Biochemist: How does a nanobody grip a surface that mixes acidic and basic side chains with exposed aromatic rings? That is the problem at this site on a DUF4240 domain-containing protein from Micromonosporaceae.

The target sequence is: MEQDAFWRLIGTMGAEPDDEAIERLADELATRPASEIVAFADQLAFALHALDTRAHARAARARGDWFLYVRCAAVCAGRATYEQILAEPKKLRRFALRDAEPLLSVAPNAYERSAGAGWHHESPVSYESGSNIAGWGGPHEADRLPLWLRLLAFVLRPFFRNRPDPDEG

The starting nanobody is: EVQLVESGGGVVQPGGSLRLSCAASGSISSINLMAWYRQAPGKQRELVALIASDGSTFSADSVKGRFTISRVNAKDTVYLQMNSLRPEDTALYYCYMRQRVGYTYTTYWGQGTLVTVSS

Co-folded model of the target and the binder:
Amino acid sequence: MEQDAFWRLIGTMGAEPDDEAIERLADELATRPASEIVAFADQLAFALHALDTRAHARAARARGDWFLYVRCAAVCAGRATYEQILAEPKKLRRFALRDAEPLLSVAPNAYERSAGAGWHHESPVSYESGSNIAGWGGPHEADRLPLWLRLLAFVLRPFFRNRPDPDEG
Amino acid sequence: EVQLVESGGGVVQPGGSLRLSCAASGSISSINLMAWYRQAPGKQRELVALIASDGSTFSADSVKGRFTISRVNAKDTVYLQMNSLRPEDTALYYCYMRQRVGYTYTTYWGQGTLVTVSS
């Protein structure tokens, strides 16, 4: 499934889909070959992974699973809005109150309806929050608990007490 | 059928505090999201605060720093601590829980508890 086909399917839900609209997308996707269902899952994972950055998390004031659900809402808004948010992370802020987690179930549900088998596919990238290492400013961001510049905090200078990164709590 | 039961609503003066609670009437396995919504007269229902299964929380800007959501581990119970209450916080407050089993989602709503903030 190419990007254009992915975004066409997303567009069928409308910009602010309810659970019924997301369920109808799963029904539509279930009419397609299993290879297209898998490709939909991969396109979704790429789109979500691209939004998994410190700048997007800070804009949404969200972390962890909630940040994932907010990124799902940005995808549901459609290609034009998604591309604006990708280019301008601050635009994710208006989605900070939206939970679109059910989008993650579209491909698994469609696959089980079409193939009658369990879903075991893993996409080339993870959509989990923090998994896009480059988007978080380097390889050690997820490992440093709870301090992103914690080494300076240990230098024993009161003026260098850094707050924890918001997304690391 | 499992039902959500809210409590803790009432009438309070501006600057006062209330604690809302919500419990399921039975066991709901695999709850992955708990939340509080509110609806003021003549307005649409809006999200107030939520807590996800990984313990991450979110609050609407209008209540941030004043309201705190929490849950009791091993129980299907969620709380909303509301401090520094304002007249604009007057609304029906609804409990919400979402269950996920595999790839099937089930949502549960409470009937609402009224919070009135007036002098």

Structural biologist: The site is made of helices and loops, and residues are numbered sequentially along each chain, with no antibody scheme. All the structures and binding changes here are computed, not measured.

Biochemist: Each variant is compared with the incumbent, the best design so far. What about Q99E with R100K, in the binder's CDR3?

Structural biologist: Q99 has no steady contact, and R100 only grazes target E101. The pair is predicted to bind more tightly and becomes the incumbent. Binder E99 still has no steady partner, while K100 forms a salt bridge with target E101. That bridge may help, but the substitutions are not separated.

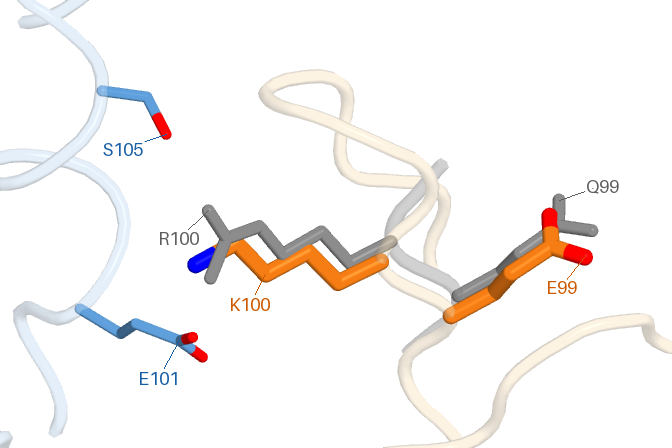
Q99E and R100K near target E101 and S105, with old side chains gray, new ones orange and target residues blue. The close-ups each come from a single predicted structure, whose polar contacts are dashed; only those that persist from model to model count as bonds in the text.

Biochemist: And L33Y with F58L?

Structural biologist: L33 in CDR1 rests on target W66, and F58 in CDR2 lies against target W66, A96 and L97. Together the substitutions are computed to be strongly unfavorable. No reliable pose emerges. Tyrosine might crowd W66, but either change could be responsible.

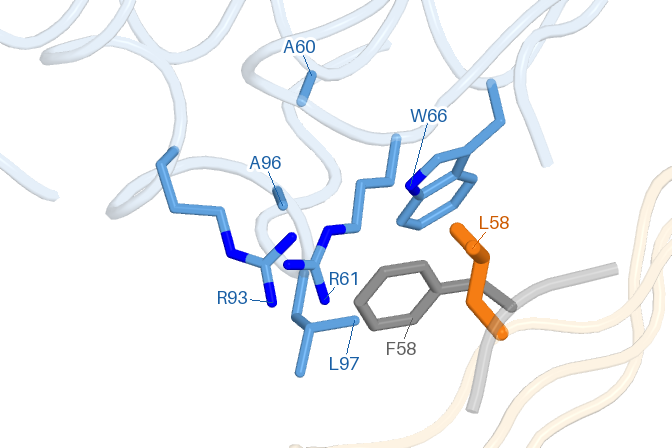
F58L with target R61, W66, R93, A96 and L97.

Biochemist: What happens with Y103G, in CDR3?

Structural biologist: The tyrosine lies across target S105, P108, E112 and W119, and its backbone hydrogen-bonds to target N109. With glycine, the nanobody is predicted to bind much more weakly. It has no dependable placement, probably because glycine leaves that patch uncovered and loosens the loop.

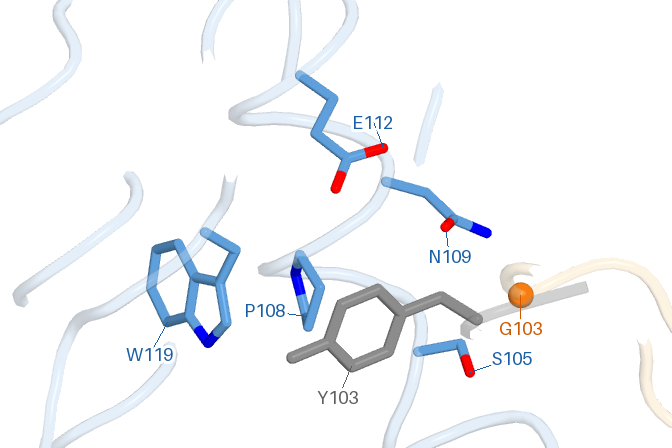
Y103G with target S105, P108, N109, E112 and W119.

Biochemist: And R98N, in the same loop?

Structural biologist: R98 forms salt bridges with target D99 and E101 and also leans on E101. Replacing it is computed to be very unfavorable, and the binding geometry becomes uncertain. Asparagine is short and neutral, so it presumably cannot stand in for a long cation between acids.

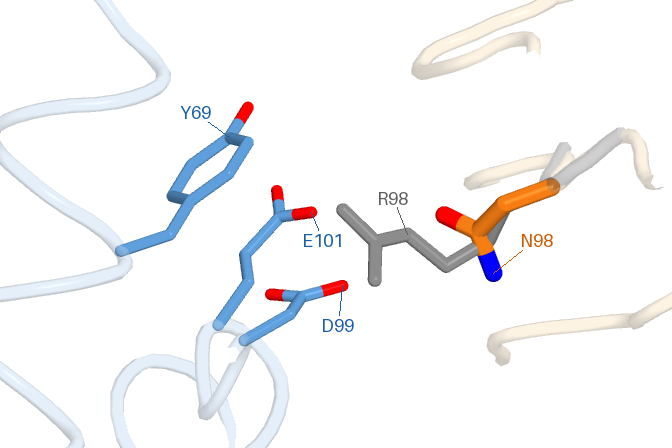
R98N laid onto the earlier design's pose, with target Y69, D99 and E101.

Biochemist: Suppose Y103G comes with Y105D?

Structural biologist: Y103 covers the patch around target P108, while Y105, also in CDR3, sits on target E101 and P102 and hydrogen-bonds to target S105. This variant is predicted to bind far more weakly, with no trustworthy pose. Aspartate might repel E101, but Y103G alone already causes a large loss.

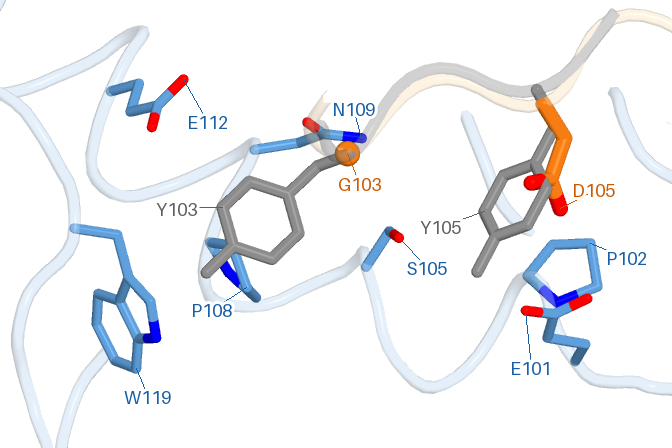
Y103G and Y105D laid onto the earlier design's pose, with target E101, P102, S105, P108 and W119.

Biochemist: What does N32S do in CDR1?

Structural biologist: N32 hydrogen-bonds to target E101. Serine is computed to be favorable and joins Q99E and R100K in the incumbent. It keeps the hydrogen bond, perhaps fitting more easily beside the acid, although the contacts do not really explain the gain. The salt bridge from binder K100 disappears, so it seems dispensable.

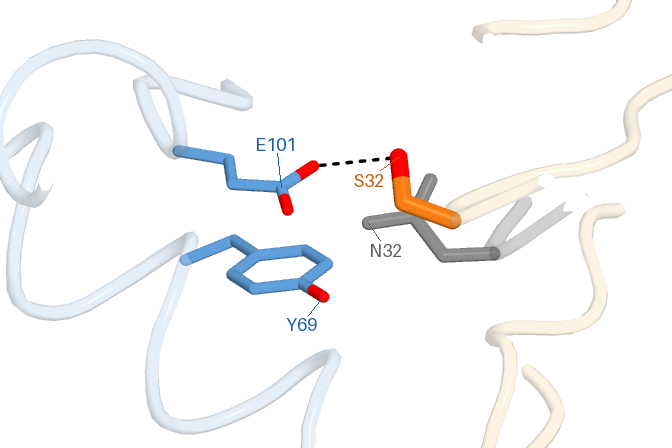
N32S with target Y69 and E101.

Biochemist: How about Y105T?

Structural biologist: In this incumbent, Y105 lies along target E101, P102 and S105 and hydrogen-bonds to S105. The threonine variant is predicted to bind much more weakly. T105 merely brushes P102, and a new contact between binder L33 and target D99 does not compensate. Threonine keeps a hydroxyl but apparently lacks the reach.

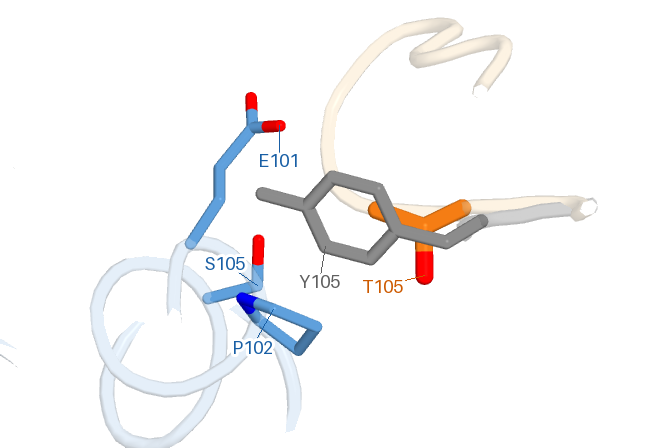
Y105T with target E101, P102 and S105.

Biochemist: And L50F, in CDR2?

Structural biologist: L50 sits against target W66. Phenylalanine here is computed to be unfavorable. It meets the same tryptophan and gains no new partner. The rigid ring may fit less comfortably than leucine, but the contacts leave the cause open.

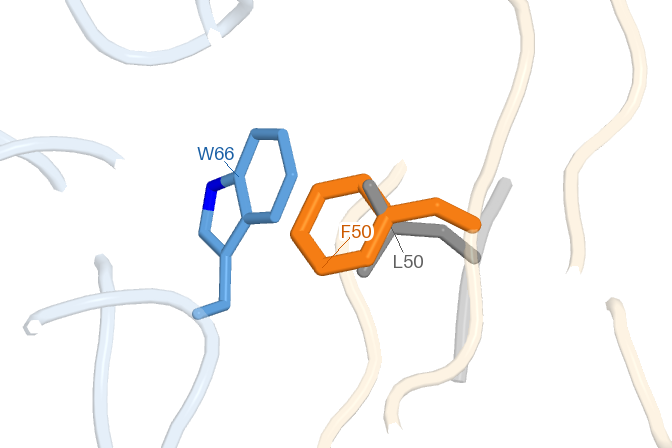
L50F with target W66.

Biochemist: What about A52I, nearby?

Structural biologist: A52 makes only glancing contact with target D65, W66 and Y69. Isoleucine is predicted to make the nanobody bind far more weakly. It presses on D65, while binder S53 and D54 lose their hydrogen bonds to that residue and binder S32 loses its bond to target E101. I infer that the added bulk displaces neighboring polar groups.

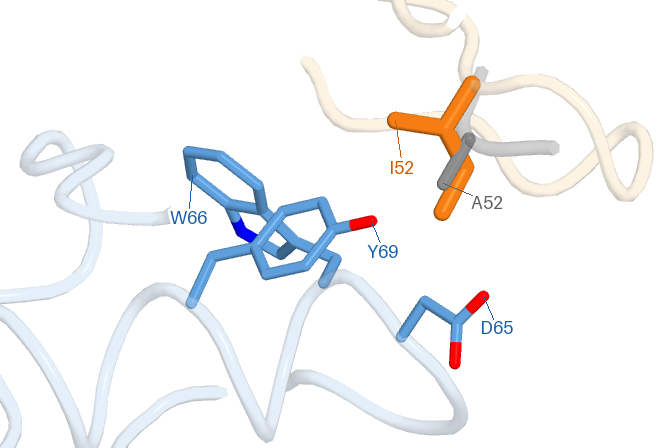
A52I with target D65, W66 and Y69.

Biochemist: And A52P together with Y103N?

Structural biologist: A52 skims target D65, W66 and Y69, and Y103 spans the patch from target S105 to W119. The combination is computed to be strongly unfavorable. Proline contacts D65, W66 and Y69 more fully. N103 touches target P108, keeps the backbone bond to N109 and hydrogen-bonds to E112, but leaves S105 and W119.

Elsewhere, binder S56 gains a hydrogen bond to the backbone of target R63. Binder S53 loses its bond to target D65, however, and binder F58 and Y105 no longer lie against target R61 and S105, respectively. Crowding at 52 and reduced coverage at 103 could both contribute.

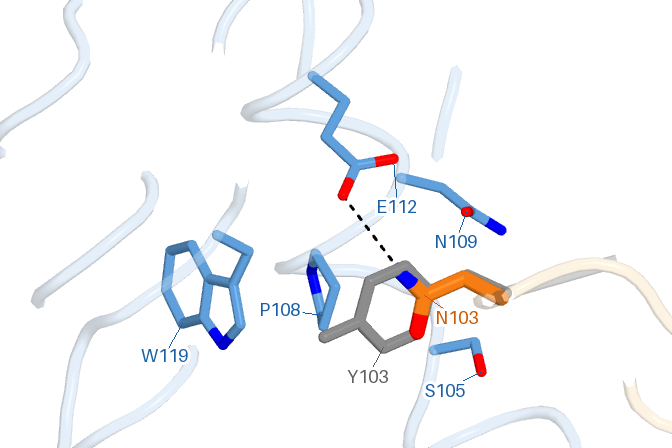
Y103N with target S105, P108, N109, E112 and W119.

Biochemist: What of R98G with Y105L?

Structural biologist: R98 pairs with target D99 and E101, and both R98 and Y105 touch target P102. Y105 also meets target E101 and S105. The variant is predicted to bind much more weakly and has no settled pose. Losing the arginine's charge may be enough, as R98N suggests, so leucine's share is unknown.

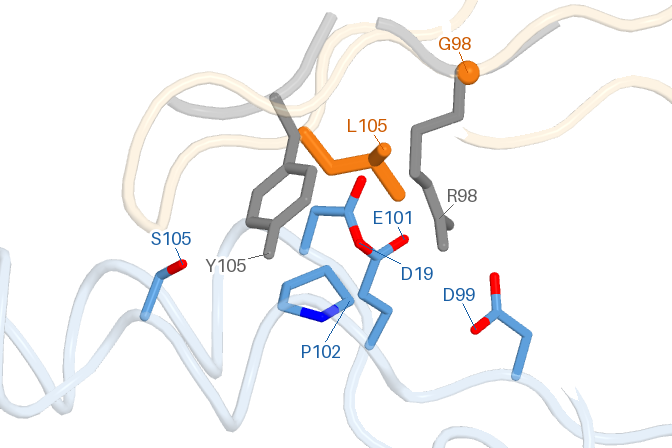
R98G and Y105L laid onto the earlier design's pose, with target D99, E101, P102 and S105.

Biochemist: How does Y103L fare?

Structural biologist: The tyrosine contacts target S105, P108, E112 and W119, with its backbone bonded to N109. Leucine is computed to be very unfavorable. It keeps that bond and meets P108, N109 and E112, but misses S105 and W119. Binder D54 and S56 gain contacts with target G64 and R63 without making up the loss. Hydrophobicity alone seems a poor replacement for the broad ring.

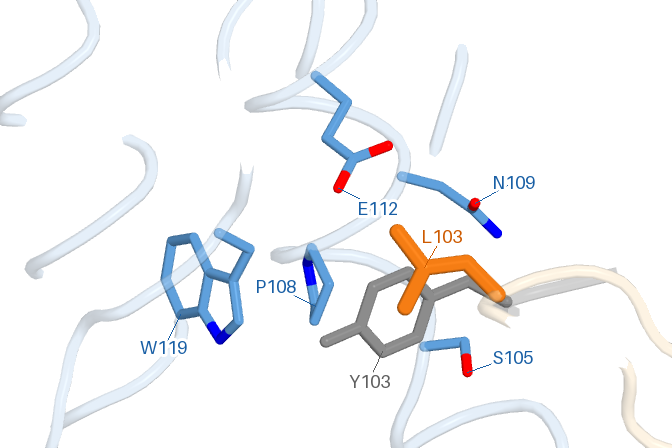
Y103L with target S105, P108, N109, E112 and W119.

Biochemist: And Y105K?

Structural biologist: Y105 covers target E101 and P102 and hydrogen-bonds to target S105. With lysine, the design is predicted to bind far more weakly, and its orientation is unresolved. A positive charge near E101 is apparently not enough, perhaps because a thin, flexible chain offers so little flat surface.

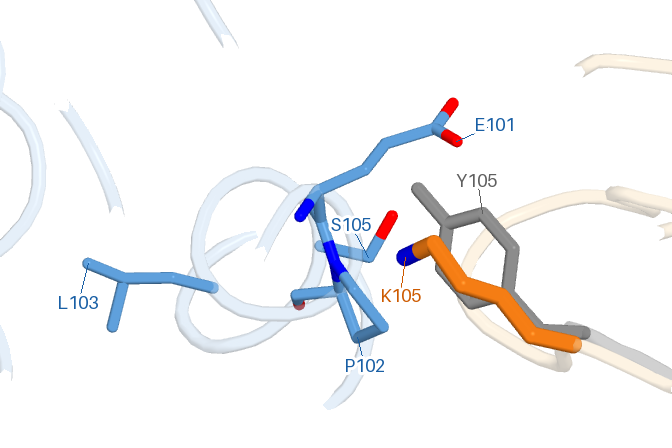
Y105K laid onto the earlier design's pose, with target E101, P102, L103 and S105.

Biochemist: What does Y103N do by itself?

Structural biologist: It removes the ring lying on target S105, P108, E112 and W119, and is computed to be unfavorable. Asparagine retains S105, P108 and the backbone bond to N109, but gives up E112 and W119. Its planar, polar amide may be a partial substitute, since it costs less than leucine or glycine. The larger loss with A52P suggests that proline does harm of its own.

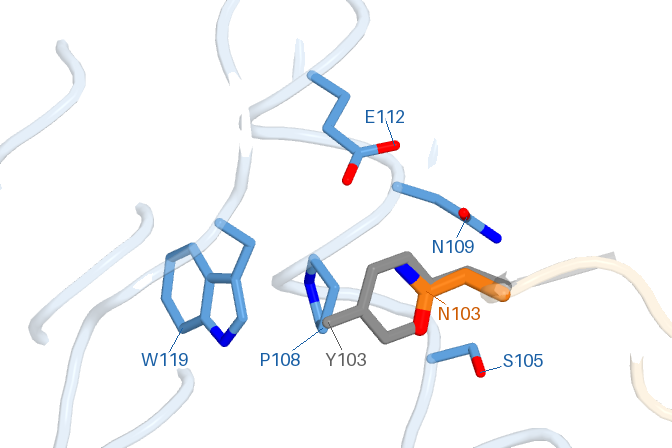
Y103N alone, with target S105, P108, N109, E112 and W119.

Biochemist: And D54G with Y105F?

Structural biologist: D54 in CDR2 touches and hydrogen-bonds to target D65, despite their like charges. Y105 lies on target E101, P102 and S105, hydrogen-bonding to the serine. The pair is predicted to bind much more weakly, with no convincing pose. A looser CDR2, the missing tyrosine hydroxyl or both could explain it.

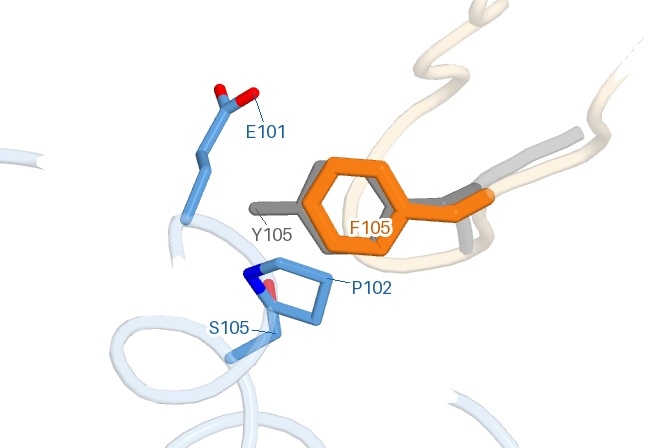
Y105F with target E101, P102 and S105.

Biochemist: What about F58A?

Structural biologist: F58 lies against target R61, W66, A96 and L97. Alanine is predicted to bind far more tightly, giving a new incumbent. A58 touches only W66, but binder G55 and S56 gain hydrogen bonds to target R63, the serine's going to its backbone. Removing the ring probably lets CDR2 settle closer. The earlier loss with L33Y and F58L therefore does not show a need for phenylalanine.

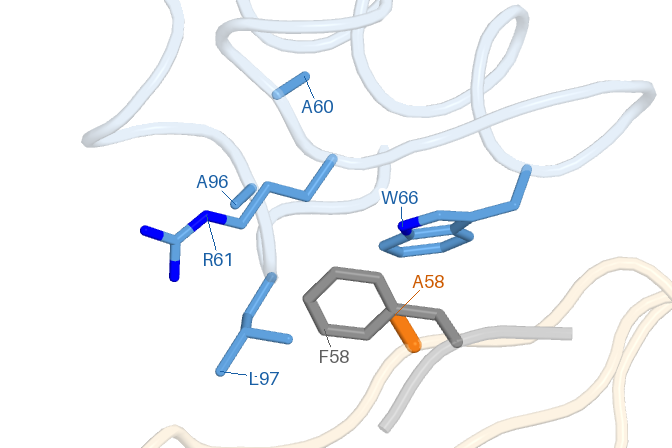
F58A with target A60, R61, W66, A96 and L97.

Biochemist: And Y105R?

Structural biologist: Y105 still rests on target E101, P102 and S105, with its hydrogen bond to S105. Arginine is computed to be unfavorable. It keeps the P102 contact and the S105 bond, and both it and binder K100 form salt bridges with E101. Meanwhile binder S32 loses its bond to E101, and binder Y103 leaves target E112. The flat guanidinium may mimic tyrosine better than lysine does, while still disturbing its neighbors.

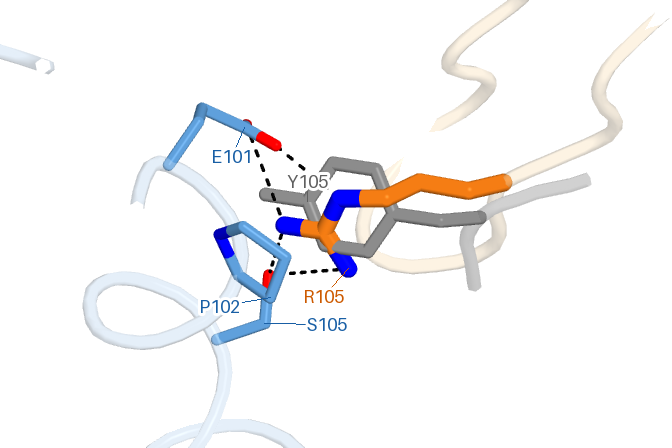
Y105R with target E101, P102 and S105.

Biochemist: Which design comes out best overall?

Structural biologist: The one carrying N32S, F58A, Q99E and R100K. It is predicted to bind far more tightly than the starting nanobody, with a confidently modelled interface.

Its sequence is: EVQLVESGGGVVQPGGSLRLSCAASGSISSISLMAWYRQAPGKQRELVALIASDGSTASADSVKGRFTISRVNAKDTVYLQMNSLRPEDTALYYCYMREKVGYTYTTYWGQGTLVTVSS

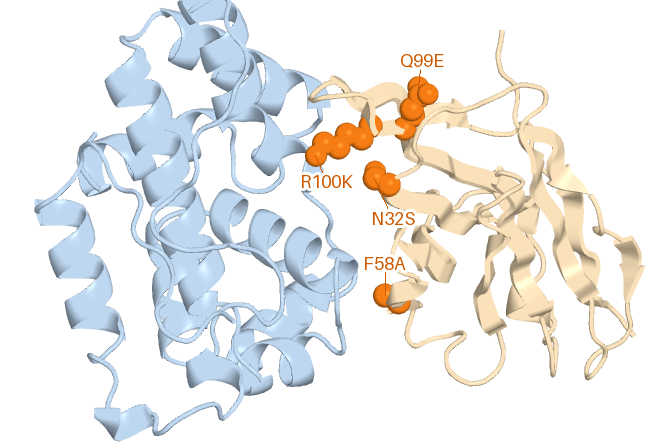
The final complex, with the target pale blue, the binder pale orange and side chains that differ from the start as orange spheres.

Biochemist: So what does this target want from a binder?

Structural biologist: In CDR3, the predictions favor a long cation, arginine at 98, against target D99 and E101. They favor tyrosine at 103, reaching across target P108 to W119, and at 105, covering target E101, P102 and S105. In CDR1, a small hydrogen-bond donor, serine at 32, suits target E101. Binder E99 and K100 are favored as a pair, though neither makes a steady contact in the final design.

Around target W66, the predictions favor modest side chains: leucine at binder position 50 and alanine at 52 and 58, with binder L33 alongside. That seems to leave room for binder residues 53 to 56 to hydrogen-bond with target R63, D65 and W66. Framework L47 and D61 also meet target L97 and R61, but their importance is untested.

What the predictions disfavor is added bulk at binder positions 50 and 52, loss of the arginine at 98, and trading the tyrosine at 103 or 105 for something smaller or charged, even when that brings a new salt bridge.